# Mutating a minibinder against a Morchella P-loop hydrolase

The target was a P-loop containing nucleoside triphosphate hydrolase protein from Morchella.

Target sequence: MTNVHKYKPRIIEVAFLGDPRIGKSNLITTFTSNYYSGEYTATFEYTYTSEIILGDCSAATISLHDLGGSPNYDHLRVLFLNVHTKINAFILCFEIGNDQSIYNIKTKWWNIVKHAAKDVPIVVVGLMADKDPEGGWYEEKAKEIILGVDKNKKKKKNEEMGEGFSYAQCSTLTMRGFTEVFELIIKTATQD

Starting binder: QDEYEELRKSLEAALKEVLEDGDDDEENKRLREMLEKILEAFEENKGEDPREVIREAFKEARR

Predicted structure:
């Protein structure tokens, strides 16, 4: 007896968002060079599909949606998210050393993904981590800016305790943190 | 269907935004062509799930 034709590999979809020219596409293409050669898509959006092995040795198919950050795509991006309702995690990227890109997560990217799917987990990724060799500082800064946690003043509590985002940072120049970013993304997208 | 009209308005808003931005480069021309093809597929398949129609049109436009 065999169950081969009843196998359905797990499908994982993640979407990457963030300001233009922060290195987001380089992060994704570096991943695809290590696991799958992606096909070129000449529009506002690139989607890469790869087969991966999960930590329990099971096979899965991962789709990586690289959504363009230009304001020219604002309405198309909303349309895309409205019709792709099976996204398992949102990856919000910023550039280390560029505080405006963190602020734009708070004022733009966070709101976009929460309106599209309020219960989908979020991973915040700091790019160009070679600019932060000691680490740690930008995770706290991102929490302060995006979630409004301020240790110096009494306010904004409780609501951030059970909600938030997971954080990782990497440099595709030095490869520091790269494996950890994608392990966190896959773990986040596969948790129940 | 309320969902059909909401998606149609969203698609038309996306096309209008690209047209108002002008012709920056080849990417804008491809985006305009993609959106026009998606809108055509959307209107030709009114009896089907509008989200699925748009998703399939995204796939075809990427080729």
């Amino acid at each position: 007896m065999t169950n081969v034709h009843k196998y359905k590999p797990r499908i994982i979809e993640v979407a990457f968002l963030g300001d233009p020219r922060i290195g987001k596409s380089n992060l994704i293409t570096t991943f695809t060079s290590n696991y799958y050669s992606g096909e070129y898509t000449a529009t506002f959006e690139y989607t890469y599909t790869s087969e991966i092995i999960l930590g329990d040795c099971s096979a899965a198919t991962i789709s990586l949606h690289d959504l363009g950050g230009s304001p020219n795509y604002d309405h198309l991006r909303v349309l895309f998210l409205n019709v792709h309702t099976k996204i398992n995690a949102f990856i919000l990227c910023f550039e280390i050393g560029n505080d405006q890109s963190i602020y734009n997560i708070k004022t733009k990217w966070w709101n976009i993904v929460k309106h599209a799917a309020k219960d989908v987990p979020i991973v915040v990724v700091g790019l160009m981590a070679d600019k932060d060799p000691e680490g740690g500082w930008y995770e706290e800064k991102a929490k302060e800016i995006i979630l409004g946690v301020d240790k110096n003043k009494k306010k904004k509590k409780n609501e951030e305790m059970g909600e938030g985002f997971s954080y990782a940072q990497c440099s595709t120049l030095t490869m520091r943190g790269f494996t950890e970013v994608f392990e966190l993304i896959i773990k986040t997208a596969t948790q129940d | 269907q309320d969902e059909y009209e909401e998606l149609r308005k969203s698609l038309e808003a996306a096309l209008k935004e690209v047209l108002e931005d002008g012709d920056d480069d080849e990417e804008n021309k491809r985006l305009r062509e993609m959106l026009e093809k998606i809108l055509e597929a959307f209107e030709e398949n009114k009896g089907e799930d509008p989200r699925e129609v748009i998703r399939e049109a995204f796939k075809e436009a990427r080729r």

All structures and binding outcomes here were predicted by computation, and none was measured.

## Round 1

L31V ranked higher than the starting design and became the running best. In the binder's second helix, leucine had packed against target F44, Y73 and L76; the shorter valine kept Y73 and L76. Binder E27 gained a hydrogen bond to target N72, and binder I38 reached target L79. The smaller side chain may have let this helix settle more closely.

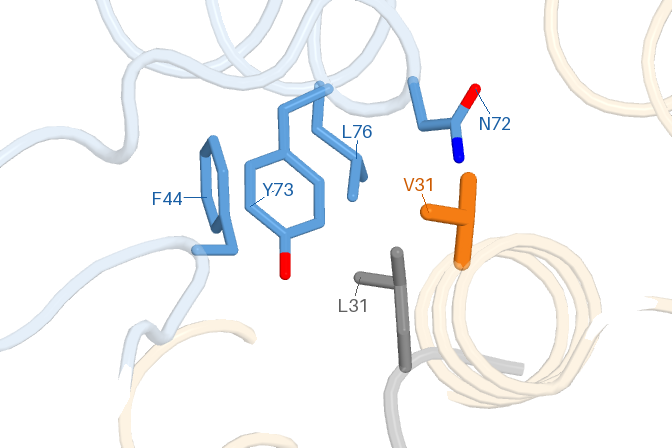
L31V near target F44, N72, Y73 and L76, with the old side chain gray, the new one orange and target residues blue. Dashes in these pictures mark polar contacts in a single prediction; the text goes by what most predictions agree on, which may be fewer bonds.

## Round 2

M34I/F58Y ranked far lower and was dropped. Binder M34, in helix 2, had lain against target F44 and L76, and binder F58, in helix 3, against target F44, L79, F80 and V83. The mutant could not be placed reliably on the target. A hydroxyl entering this nonpolar patch, or the loss of methionine's flexible reach, could have been responsible.

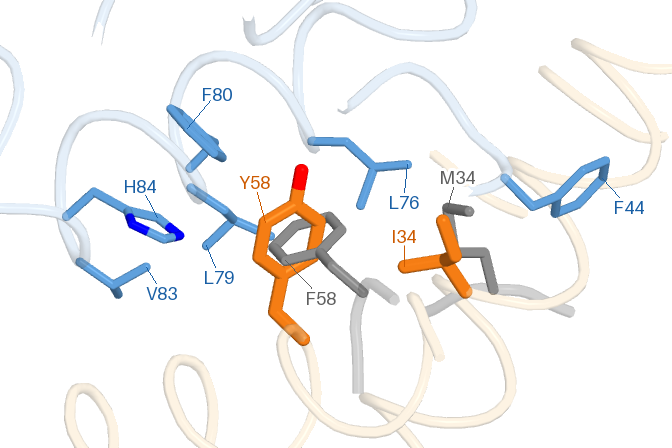
F58Y and M34I with target F44, L76, L79, F80, V83 and H84.

## Round 3

The predicted effect of S10L/D21S was positive, and both mutations were kept. In helix 1, S10 had only grazed target L79 and N82, whereas leucine packed against target V78 and L79. S21 met target N72, where aspartate had made no lasting contact. Added hydrophobic burial is a plausible explanation, but the pose also shifted, and neither mutation was tested alone.

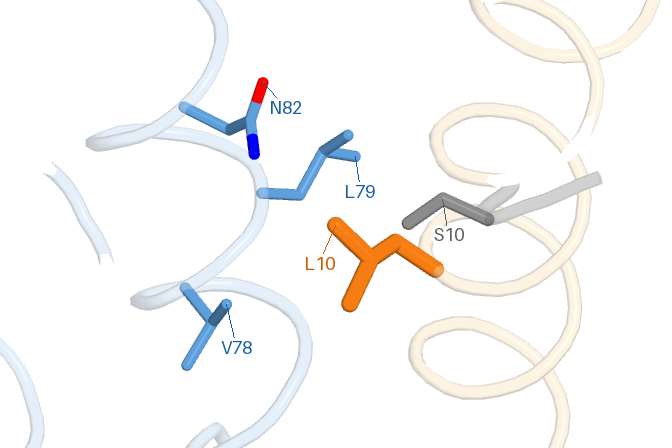
S10L beside target V78, L79 and N82.

## Round 4

L35Y ranked lower than the running best. Tyrosine retained this helix 2 position's contact with target L76, added target H75 and hydrogen-bonded to the backbone of both. However, binder A14 lost target L76, and binder E17 lost contacts with target N72 and D74. The ring may have made its contacts at the expense of helix 1.

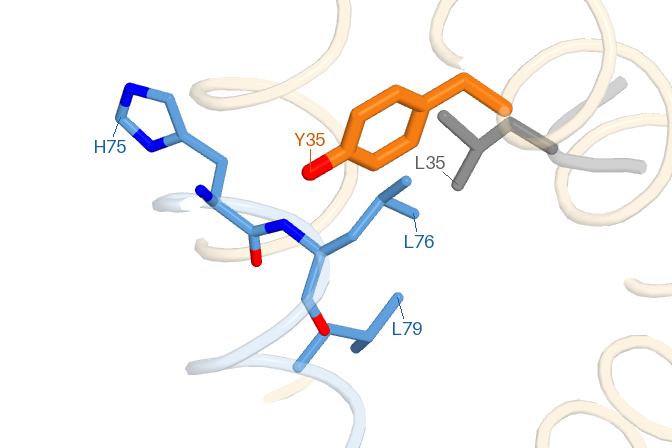
L35Y with target H75, L76 and L79.

## Round 5

For L7A/N28F, the predicted effect was negative. Binder L7 had brushed target L79, N82 and V83, while alanine held no steady contact. Binder F28 packed against target N72 and Y73, improving on asparagine's faint contact with Y73. Yet binder R51 and R55 lost their hydrogen bonds to the target backbone at N82 and V83, which may have outweighed the new packing.

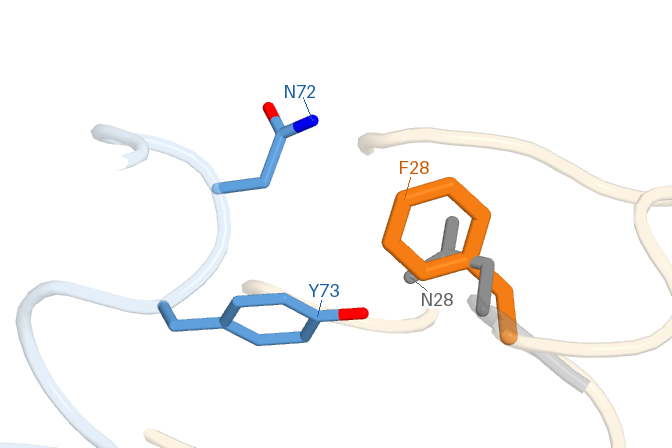
N28F next to target N72 and Y73.

## Round 6

V18W/E27V ranked far lower. In helix 1, V18 had rested on target Y73, but the bulky tryptophan found no stable contact. In helix 2, valine packed against target N72 and Y73, giving up glutamate's contact with target T43 and its hydrogen bond to the F44 backbone. Binder L10, A14 and E17 also lost contacts, suggesting that helix 1 had been dislodged.

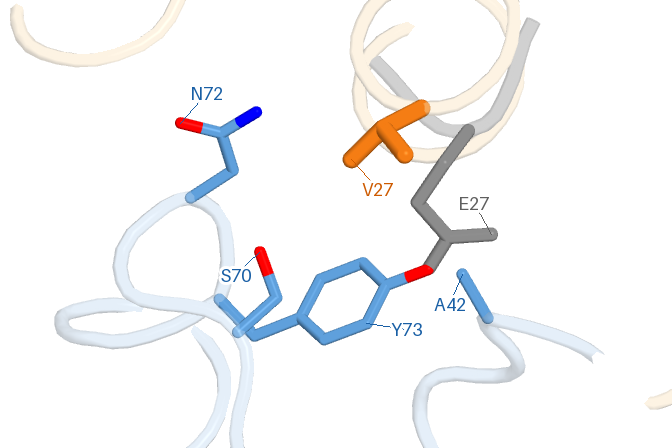
E27V with target A42, S70, N72 and Y73, the old binder overlaid on the new pose.

## Round 7

L10T/V31M had a strongly negative predicted effect. The smaller, more polar T10 kept target L79 but lost V78. M31 reached target N72 and L76 as well as Y73, which valine had already touched in the running best. Both mutations ran against earlier gains, reducing hydrophobic bulk at 10 and restoring length at 31, so either could have been costly.

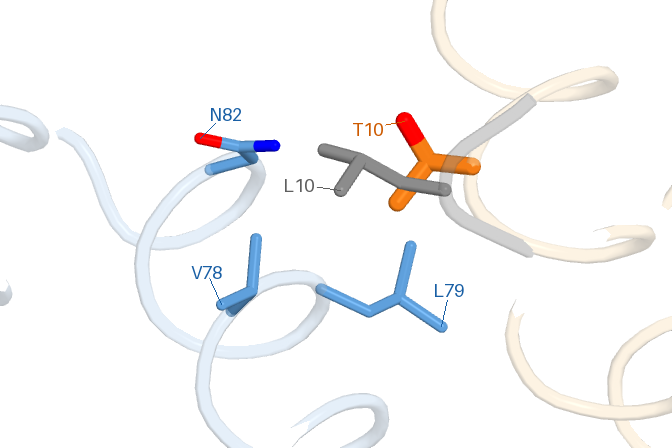
L10T near target V78, L79 and N82.

## Round 8

E17M ranked about level with the running best and was not adopted. In helix 1, glutamate had lain along target N72 through H75, hydrogen-bonding to H75 and the D74 backbone, but placing its charge near the acidic D74. Methionine simply packed against N72 and H75. Relief from repulsion may have balanced the lost hydrogen bonds.

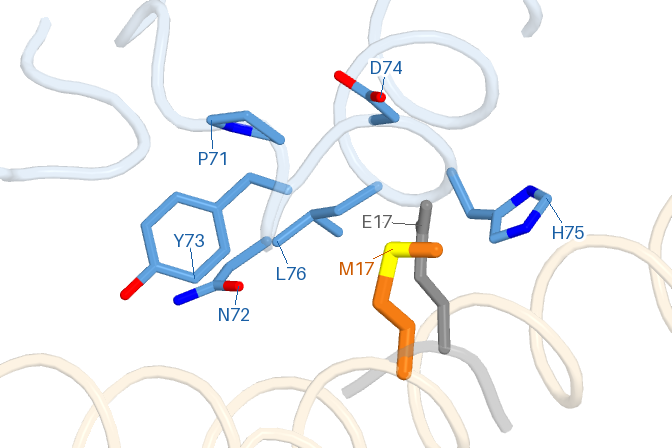
E17M alongside target P71 through L76.

## Round 9

L35V/F58M left the ranking essentially unchanged, so the running best stayed. Binder V35 touched target L76, as leucine had. Binder M58 held target L79 and F80 but gave up phenylalanine's contacts with L76 and V83, while binder M34 switched from target L76 to F44. A long, flexible hydrophobe could apparently stand in for the ring, at least alongside V35.

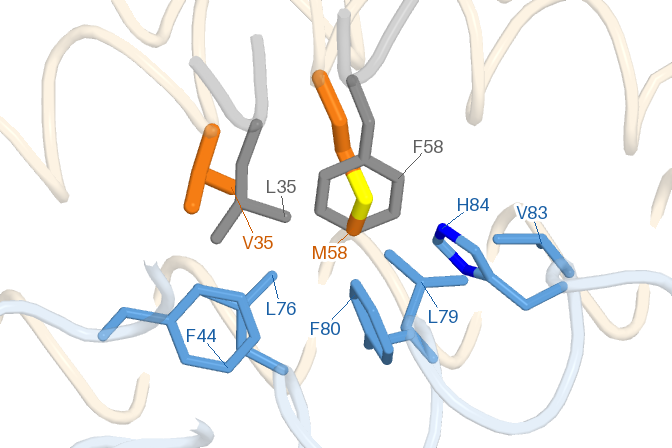
F58M and L35V with target F44, L76, L79, F80, V83 and H84.

## Round 10

The predicted effect of L10F was neutral, and leucine was retained. Phenylalanine preserved packing against target V78 and L79 and extended to H75. Binder E27 gained hydrogen bonds to target S70 and N72, but binder A13, A14 and E17 lost contacts. This site seemed to accept a larger hydrophobe without rewarding it.

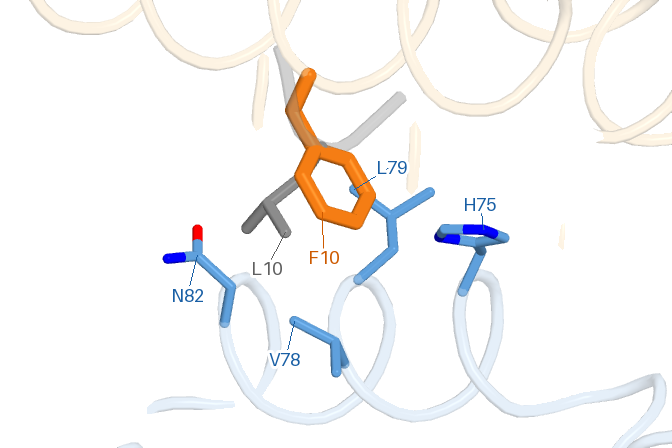
L10F with target H75, V78, L79 and N82.

## Round 11

L35F ranked lower. Like leucine, phenylalanine packed against target L76, but the pose moved, and binder L10, A14 and E17 lost target V78, L76 and N72, respectively. Together with L35Y, this suggested that an aromatic ring at 35 disturbed the seating of helix 1, with or without a hydroxyl.

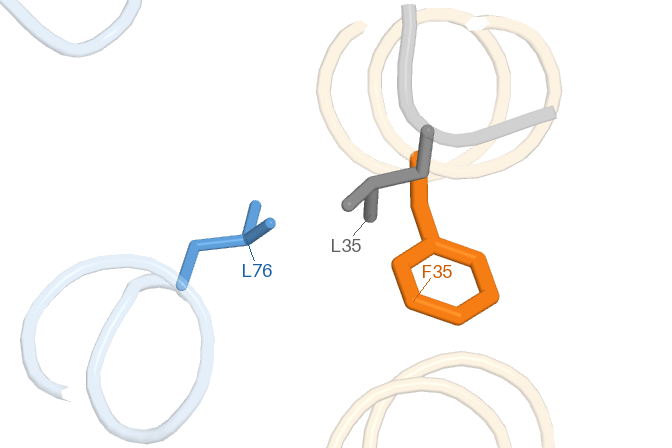
L35F beside target L76.

## Round 12

S21F/L35E had a negative predicted effect. Binder F21 still met target N72 and binder E35 still met target L76, but binder V18, D23 and M34 lost their contacts with target Y73, N72 and L76, respectively. A carboxylate against a leucine was a likely liability, although the bulk added at 21 could also have mattered.

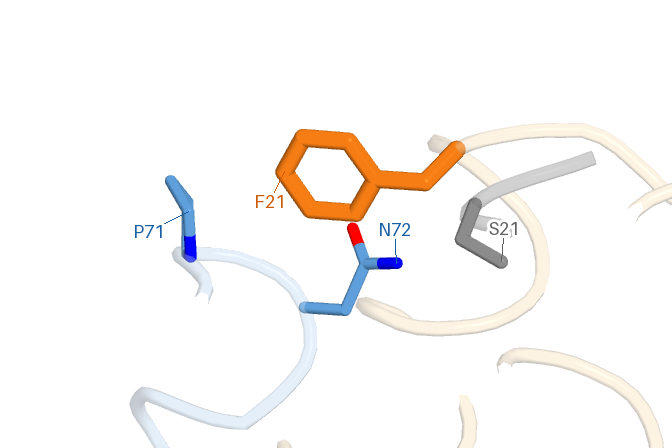
S21F near target P71 and N72.

## Round 13

With L35M/F58V, the design ranked far lower. Binder M35 maintained contact with target L76, whereas binder V58 lost all of phenylalanine's packing against target L76, L79, F80 and V83. Since methionine had been tolerated at 58, valine was probably too short to fill the site, though a contribution from L35M could not be excluded.

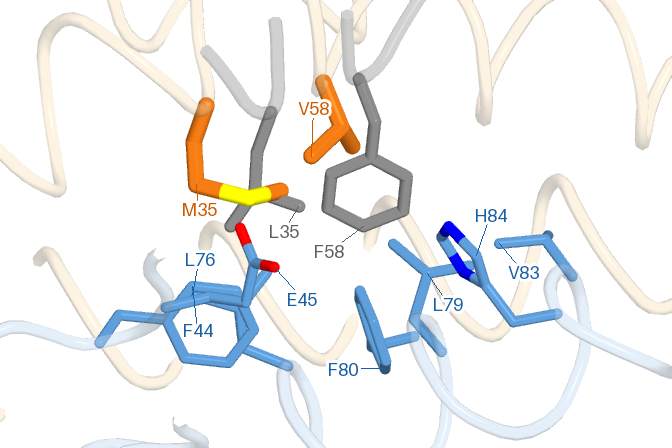
F58V and L35M with target F44, E45, L76, L79, F80, V83 and H84.

## Round 14

E6K/E17H ranked higher and became the running best. Early in helix 1, lysine hydrogen-bonded to target N82, where glutamate had made no steady contact. H17 kept only packing against target H75, shedding glutamate's hydrogen bonds and its like-charge pairing with target D74. Binder L7 also gained target V83. Removing the charge through E17M had been neutral, so the benefit may have come from lysine, histidine itself or both.

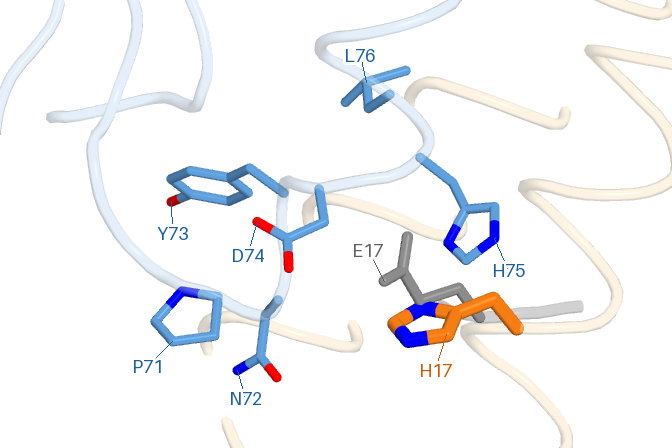
E17H alongside target P71 through L76.

## Round 15

The predicted effect of L7Y/V31L was negative. Binder Y7 kept target V83 and added a hydrogen bond to the target N82 backbone, while binder R51 lost its own bond there, perhaps through competition. Binder L31 kept target Y73 but lost L76, and binder E27 lost its bonds to target S70 and N72. The result agreed with round 1's preference for valine, without isolating it.

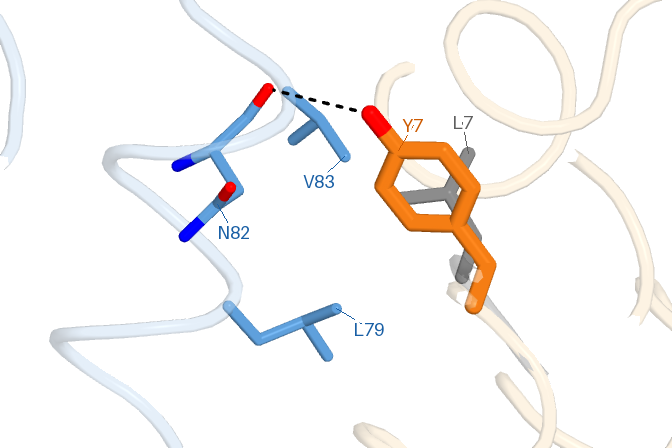
L7Y with target L79, N82 and V83.

## Round 16

I54A ranked below the running best. In helix 3, isoleucine had spanned target L79 and V83; alanine reached only V83. Binder L11 also lost target L79, and binder E27 lost its hydrogen bond to target Y73. Truncation probably left a gap in the hydrophobic packing around L79.

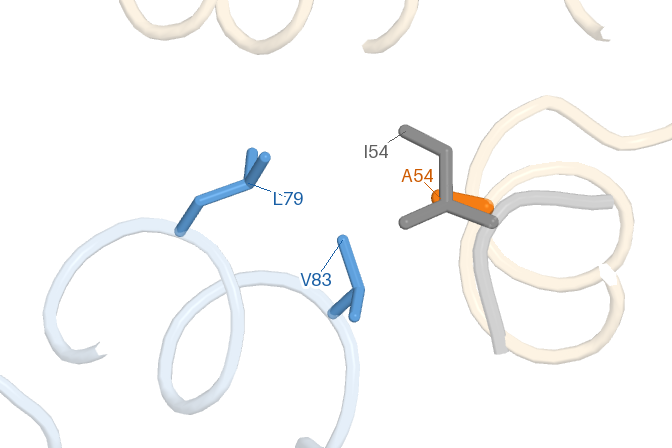
I54A beside target L79 and V83.

## Round 17

R30G/R55W ranked far lower. Binder R30 had hydrogen-bonded to the backbone of target A42, a link that glycine could not supply. Binder W55 kept arginine's packing against target V83 and H84 and added F80, but lost the hydrogen bond to the V83 backbone. Those lost bonds, or glycine's tendency to destabilize helix 2, could explain the drop.

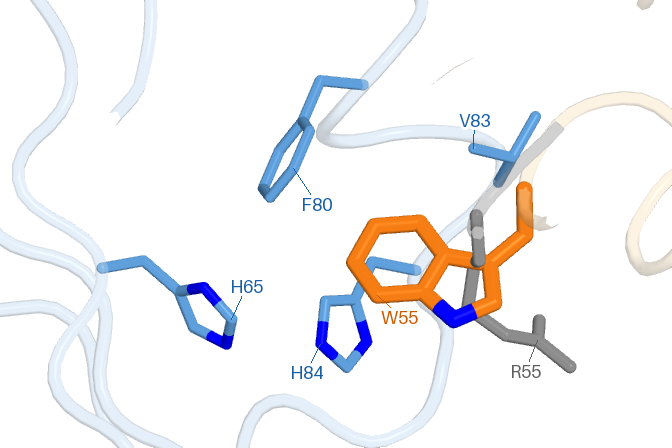
R55W with target H65, F80, V83 and H84.

## Round 18

L39I/A57Q had a positive predicted effect and was kept. Neither position, in helices 2 and 3 respectively, held a steady target contact before or after. Binder R62 gained a hydrogen bond to target T47, while binder L35 and F58 lost target L76. The contacts did not clearly explain the gain.

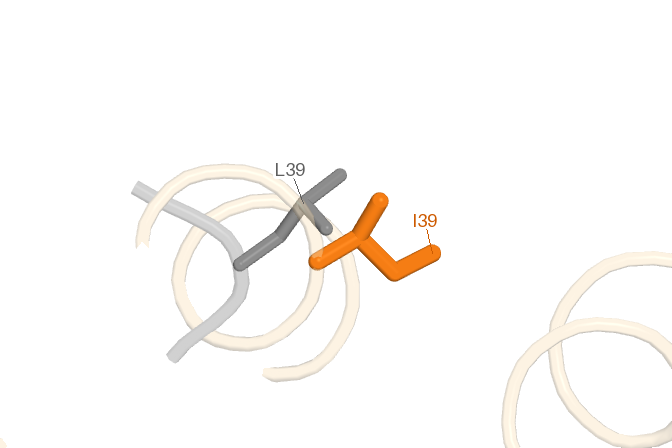
L39I, with no target residue near enough to be drawn.

## The resulting design

The round 18 design was the best overall, ranking far higher than the start with a confidently predicted interface. It carried E6K/S10L/E17H/D21S/L31V/L39I/A57Q.

Final binder: QDEYEKLRKLLEAALKHVLESGDDDEENKRVREMLEKIIEAFEENKGEDPREVIREQFKEARR

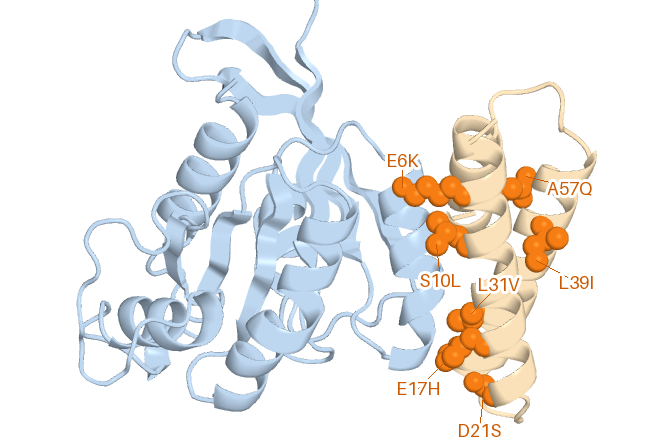
The whole final complex, with the target pale blue, the binder pale orange and side chains differing from the start as orange spheres.

## What the predictions favored

The predictions favored hydrophobic coverage of target L76, V78, L79, F80 and V83, together with F44. Binder L7, L10, L11, V31, M34, I38, I54 and F58 supplied it. Size mattered by position: leucine or phenylalanine suited 10, valine beat leucine at 31, and isoleucine beat alanine at 54. Position 58 appeared to need a large nonpolar side chain, phenylalanine or possibly methionine.

Around that patch, the favored design used long polar side chains. Binder E27 hydrogen-bonded to target S70, N72 and Y73, and binder K6 to target N82. Binder R51 and R55 bonded to the target backbone at N82 and V83, while binder R62 formed a salt bridge with target E45 and a hydrogen bond with T47. Binder A14 and H17 packed against target H75. These roles rested on modelled contacts, as none was isolated by a single mutation.

The clearest changes to avoid were aromatic rings at binder position 35 and truncation at 54. Paired mutations also cautioned against valine or tyrosine at 58, threonine at 10, and replacing E27 or R55 with hydrophobes. Extra contacts from a bulky residue often came with losses elsewhere, so the predictions favored side chains that fitted without displacing their neighbors.